The binder covered a patch of short strands and adjoining loops on the large ribosomal subunit protein uL24 from an unclassified Candidatus Dependentiae bacterium. The patch combined exposed aliphatic side chains with glycines, where the backbone lay open, and was bordered by the C-terminal end of the chain shown. The binder was a nanobody, numbered here sequentially and not by an antibody scheme. All the structures and binding outcomes that follow were computed, and none was measured.

Target sequence: MKMKKNDLVVVVSGDDKGKTGPIIDVSSKKGKVKVQNVGVAVRHARARRQGETSGIRKQERWIDASNVKKIEQ

Starting nanobody: QVQLVESGGGLAKPGGSLRLSCVATGTLYKHYDAGWYRQAPGKDRELVAEIGVLGVTNYADSVKGRFTISRDDAKNAVYLQMSDLKSEDTAVYYCNIDVWRRVRGRPEYFEYWGQGTRVTVSS

Co-folded model of the target and the binder:
């Protein structure tokens, strides 16, 4: 598998088709990648005080590497 | 720098049509997401339509079947064809372009907005 962290990719099939972002993690043994903001499960984190960044925690899901294509830009 | 210039807004009657245009100046790579948002007085800005890489579109339920988003990458332009206009479509419409690109070898996310074009639908 030729994918590595920080490769910029586009999702070419599935529910996230057309989304772009950098690869943030690679599992060579499973043939899967995580792409920033793709396949996101949202976990709410409460804003606790003024000035603190309010956290909706987004957790990317593993997607099949065959569902992404490397792009250059 | 990328700047977005919107045009095509104005006054329309119910049932009428308008076509909004958004032209990007500067260098824009083709793998971008584009959309139209709108904001009526006293309301939050809401998504109207978006068009992504590979031409995948998404529409708000309130405009589905009436509005069509399109893009012309040769002109760096994004369009919103609005048909069967209703009074609830009255708002300022904003063009948005989001793009990932490398800066000094690192991917960075850029978000561009136009200044808005007003659409008024009144009987």
């Amino acid at each position: 598998m030729k994918m590595k962290k920080n490769d910029l990719v586009v999702v070419v099939s599935g529910d996230d088709k057309g989304k772009t972002g950098p690869i943030i993690d690679v599992s060579s043994k499973k043939g899967k990648v995580k792409v920033q903001n793709v396949g996101v499960a949202v976990r709410h984190a409460r804003a606790r005080r003024q000035g603190e960044t309010s956290g909706i925690r987004k957790q990317e899901r593993w997607i099949d590497a065959s569902n992404v294509k490397k792009i250059e830009q | 720098q990328v700047q977005l210039v919107e045009s095509g807004g104005g006054l329309a009657k119910p049932g009428g049509s308008l076509r909004l245009s958004c032209v990007a100046t500067g260098t824009l790579y083709k793998h971008y997401d584009a959309g139209w948002y709108r904001q009526a007085p006293g309301k939050d800005r809401e998504l109207v339509a978006e068009i992504g890489v590979l031409g995948v579109t998404n529409y708000a339920d309130s405009v589905k079947g009436r509005f069509t988003i399109s893009r012309d990458d040769a002109k760096n332009a994004v369009y919103l064809q609005m048909s069967d206009l209703k009074s609830e479509d009255t708002a300022v419409y904003y063009c948005n372009i989001d793009v990932w690109r490398r800066v000094r070898g690192r991917p960075e996310y850029f978000e561009y907005w136009g200044q808005g074009t007003r659409v008024t639908v009144s009987s």

In the starting model, the binder's W100 in CDR3 lay across target L8, T20, G21, P22 and Q36, hydrogen bonding to T20 and Q73. Nearby, binder R102 bonded to target N6 and Q73, and binder P107 rested on N6 and P22. From CDR2, V53, L54 and V56 covered target V10, V12, K17, G18 and T20. From CDR1, Y29 and H31 met target Q73, with H31 also touching I71. Each variant was compared with the parent sequence, meaning the best design up to that point.

With V56I, the binder was predicted to hold the target about as firmly. This CDR2 position leaned on target K17 as either valine or isoleucine, so the extra carbon found no new partner. Elsewhere, binder L54 reached target V10 while H31 lost its contacts with Q73. The parent sequence was retained.

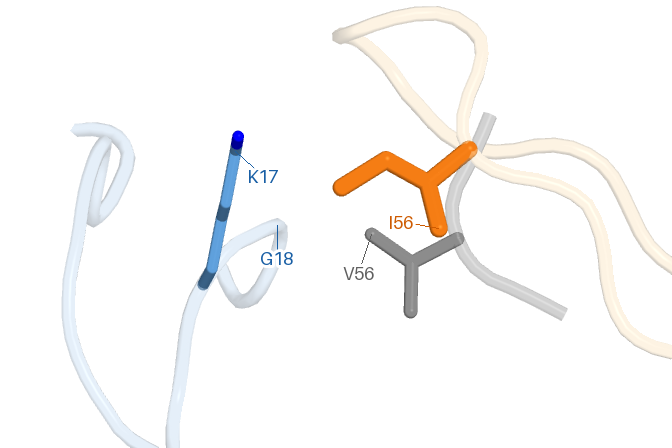
V56I beside target K17 and G18, with the old side chain in gray, the new one in orange and target residues in blue. Only one of the repeated predictions is pictured each time, with dashes for its possible hydrogen bonds; a bond that most other predictions lack is treated as absent in the text.

When P107F was put into CDR3, predicted affinity held about level. The phenylalanine kept proline's contacts with target N6 and P22 and added L8 and Q73, and the binder shifted on the target. Binder W100 and G105 gained hydrogen bonds to T20 and N6 respectively, and L54 reached V10, but V53 left V10 and H31 lost part of its hold on Q73. Gains and losses may have cancelled, and the edit was not kept.

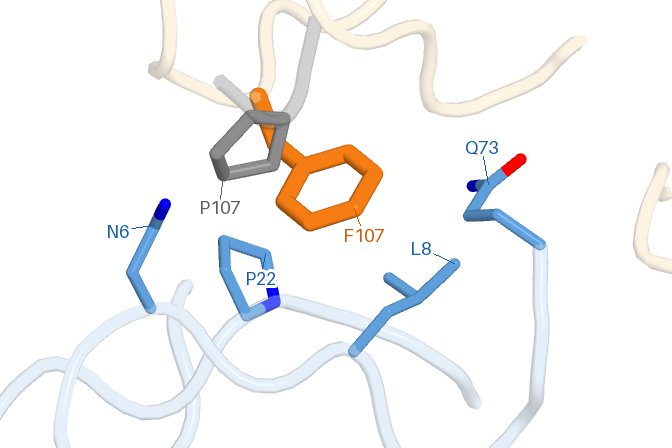
P107F with target N6, L8, P22 and Q73.

Modelled binding was preserved under R101K. Both arginine and lysine only grazed target L8 and Q73 from this CDR3 position. Exchanging one long cation for another left the contacts, and the parent sequence, as they were.

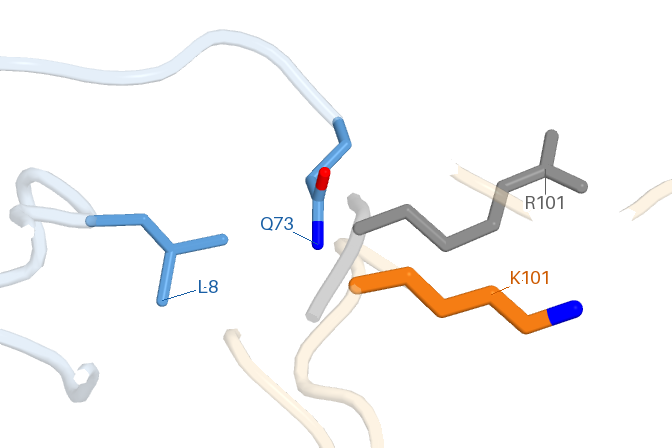
R101K with target L8 and Q73.

The V56L substitution was about neutral for predicted affinity. Leucine lay against target K17 as valine had, though the binder moved. Binder H31 bonded to the I71 backbone, L54 reached V10 and R102 formed a salt bridge with E72, while Y29 lost its packing on Q73 and H31 its hydrogen bonds there. Three aliphatic side chains had now served equally at position 56, and valine stayed.

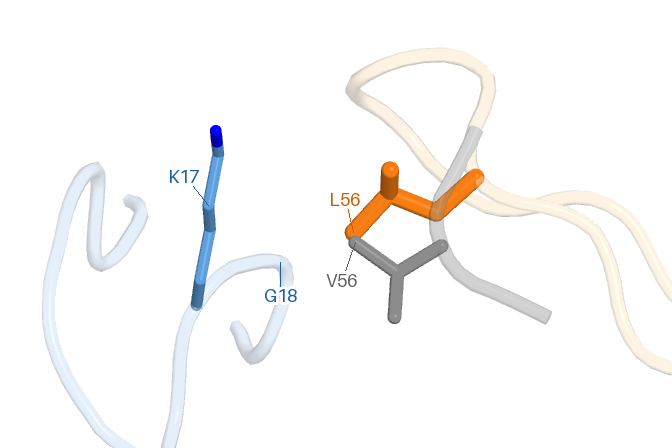
V56L with target K17 and G18.

With D98R, the binder was predicted to hold the target more firmly. Neither residue at this CDR3 position made steady contact with the target, so the contacts did not explain the gain. The charge reversal might have altered the loop's conformational preferences or its longer-range electrostatics, but that is conjecture. D98R entered the parent sequence.

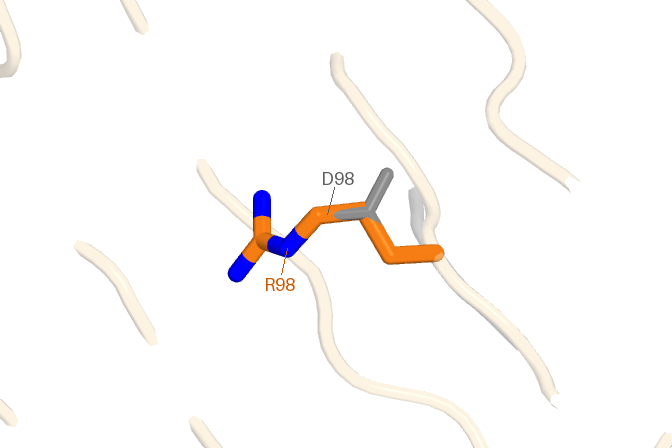
D98R, with no target residue near enough to be drawn.

Putting G52L into CDR2 raised the computed affinity. Glycine had made no steady contact, whereas leucine settled on target G18, which binder L54 relinquished. Binder H31 also lost a hydrogen bond to Q73. A target glycine leaves room for a side chain to approach the backbone, and leucine plausibly supplied a nonpolar cover for that spot. The edit was carried forward alongside D98R.

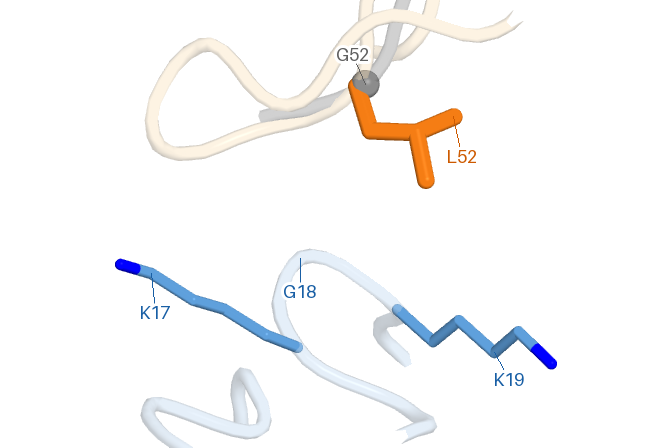
G52L with target K17, G18 and K19.

Predicted binding under D33E was essentially unchanged. Aspartate in this CDR1 position had scarcely reached target G18, while the longer glutamate hydrogen bonded to the T20 backbone. Binder V53 also gained packing and a backbone hydrogen bond with G18. The new bonds may only have repaid the cost of taking polar groups out of water, and the edit was set aside.

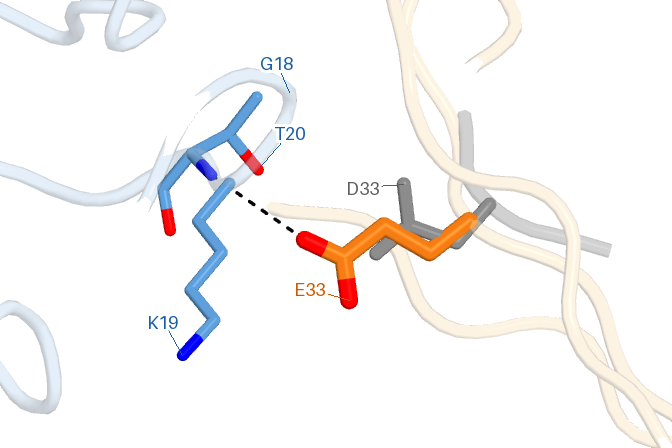
D33E with target G18, K19 and T20.

The L52D substitution reduced predicted affinity. Where leucine had covered target G18, aspartate only brushed K17 and G18 and formed no salt bridge with the lysine. Binder L54 returned to G18 and gave up V12, and H31 lost contacts with Q73. Since leucine outperformed both glycine and aspartate, the site appeared to reward nonpolar bulk, and L52 remained.

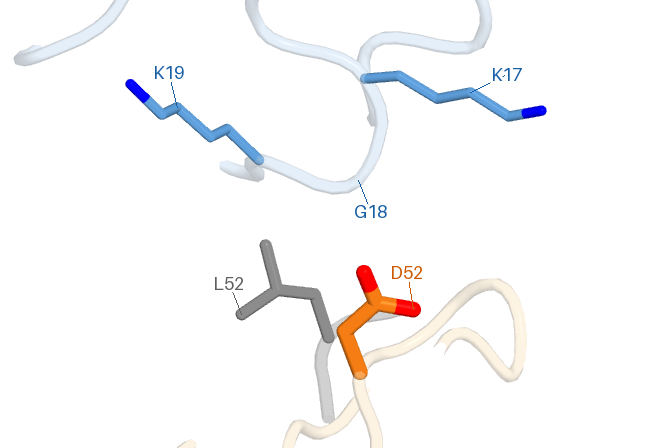
L52D with target K17, G18 and K19.

With N58T, the modelled binder held the target just about as firmly. Neither small polar side chain engaged the target steadily from this part of CDR2, and the parent sequence kept asparagine.

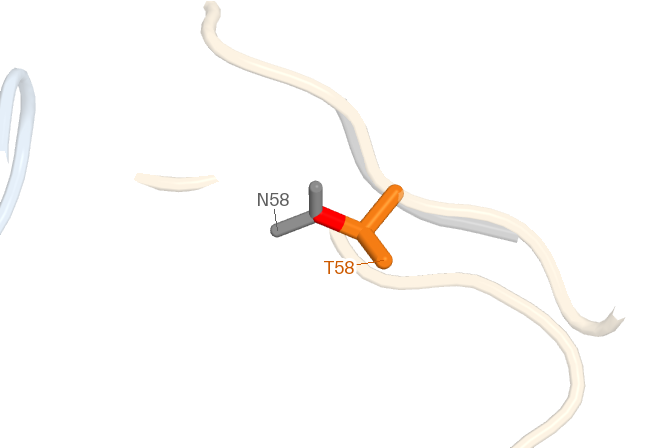
N58T, with no target residue close enough to appear.

When R102W went into CDR3, predicted affinity fell. Arginine had hydrogen bonded to the backbone of target N6 and made a backbone-to-backbone bond with Q73. Tryptophan replaced these with packing against N6, L8 and Q73, and binder H31 lost its packing and backbone bond to Q73. The bulky ring seemed a poor trade for the polar links in this parent sequence, and it was not adopted.

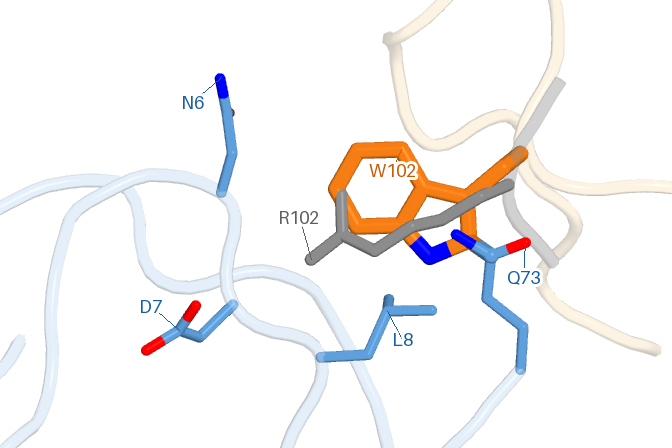
R102W with target N6, D7, L8 and Q73.

Computed binding was preserved under L28I. This CDR1 position had no steady contact with the target as either isomer, consistent with the lack of effect. Leucine was retained.

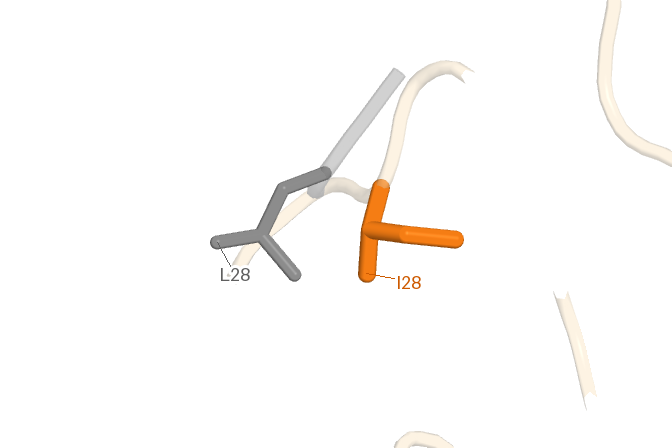
L28I, with no target residue within drawing range.

The P107F substitution, now made in a parent sequence carrying G52L and D98R, enhanced predicted affinity. Proline had touched target N6, L8 and P22, and phenylalanine packed on just L8 and P22, a nonpolar pair well suited to an aromatic face. As before, binder W100 gained a hydrogen bond to T20 and G105 one to N6. Binder H31 traded packing on Q73 for a bond to the E72 backbone, and R102 lost its bonds to N6 and Q73.

The same edit had been neutral earlier, so its value evidently depended on the background. This time the binder did not shift appreciably and V53 stayed on target V10, which may have let the gains count. F107 joined the parent sequence.

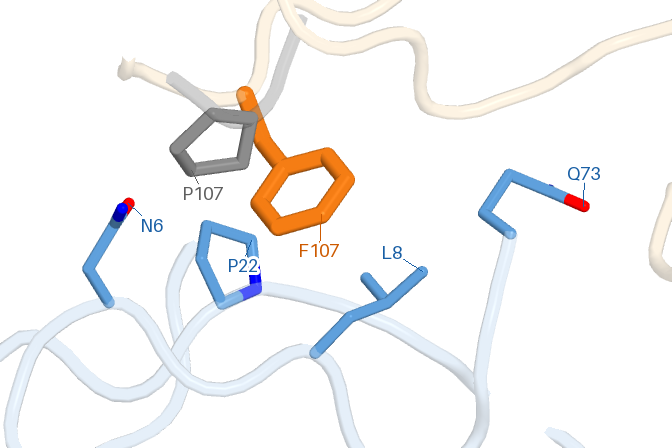
P107F in the G52L/D98R background, with target N6, L8, P22 and Q73.

With R102H, the binder was expected to hold the target about as firmly. Arginine by now only grazed target N6, and histidine did the same. There were no longer steady hydrogen bonds at this position to lose, and the parent sequence stood.

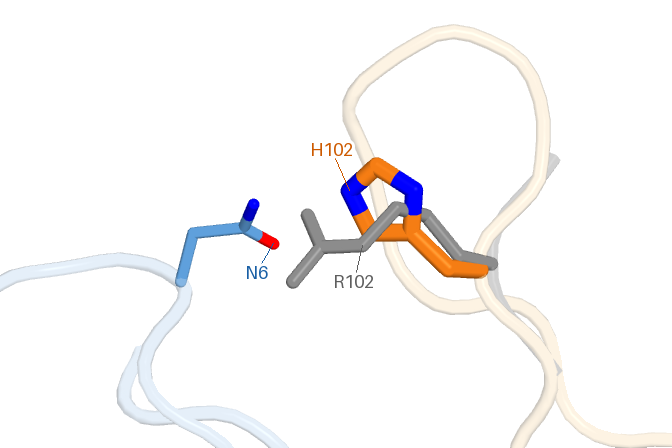
R102H with target N6.

Putting R102L into the binder left predicted affinity level. Leucine also made only glancing contact with target N6, suggesting that the positive charge contributed little in this arrangement. The edit was not kept.

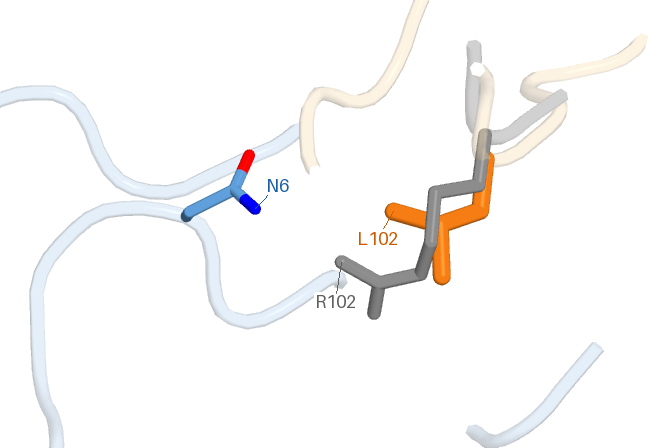
R102L with target N6.

Modelled binding was impaired under F107T. Threonine kept the contact with target P22 but lost L8. Binder R102 regained its bond to the N6 backbone and H31 its packing on Q73, without making up the difference. The small polar side chain probably covered too little of the nonpolar surface, and phenylalanine stayed.

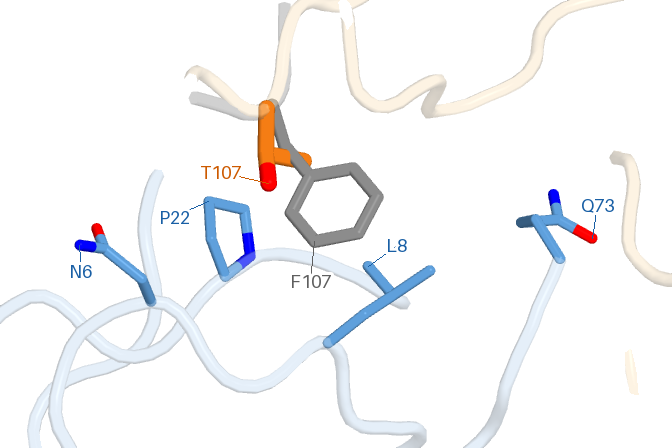
F107T with target N6, L8, P22 and Q73.

The R102M substitution was neutral with respect to predicted affinity. Methionine, like arginine, merely skimmed target N6, again suggesting that position 102 mattered little once F107 was present. The parent sequence was unchanged.

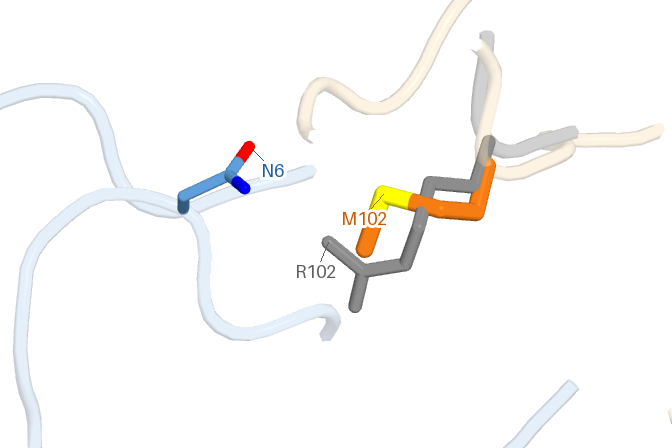
R102M with target N6.

The best design overall was G52L/D98R/P107F. It was predicted to bind far better than the starting nanobody, although confidence in its modelled interface was only moderate.

Final nanobody: QVQLVESGGGLAKPGGSLRLSCVATGTLYKHYDAGWYRQAPGKDRELVAEILVLGVTNYADSVKGRFTISRDDAKNAVYLQMSDLKSEDTAVYYCNIRVWRRVRGRFEYFEYWGQGTRVTVSS

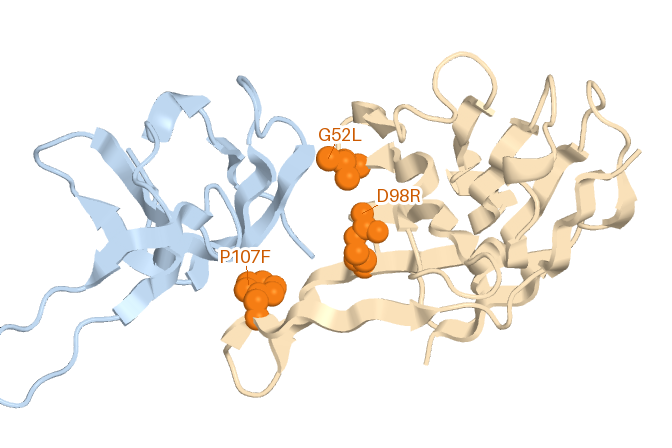
The whole final complex, with the target in pale blue, the binder in pale orange and the side chains that differ from the start as orange spheres.

Taken together, the predictions favored nonpolar cover for the target's strands, with hydrogen bonds around it. Binder W100 lay over target L8 and T20 through P22, V53 and L54 covered V10, V12, K17 and T20, and K30 and H31 tethered the target's C-terminal end. These positions were never edited, so their importance was inferred from contacts alone. Among the edited positions, the models preferred leucine at 52 over target G18 and arginine at 98, for reasons the contacts did not reveal. With those two in place, they favored phenylalanine at 107 over target L8 and P22.

Valine, isoleucine or leucine at binder position 56 served equally against target K17, and conservative changes at 28, 33, 58 and 101 made little predicted difference. Position 102 accepted histidine, leucine or methionine once F107 was present. The predictions argued against aspartate at 52, threonine at 107, and tryptophan at 102 while arginine there was still bonded to target N6 and Q73.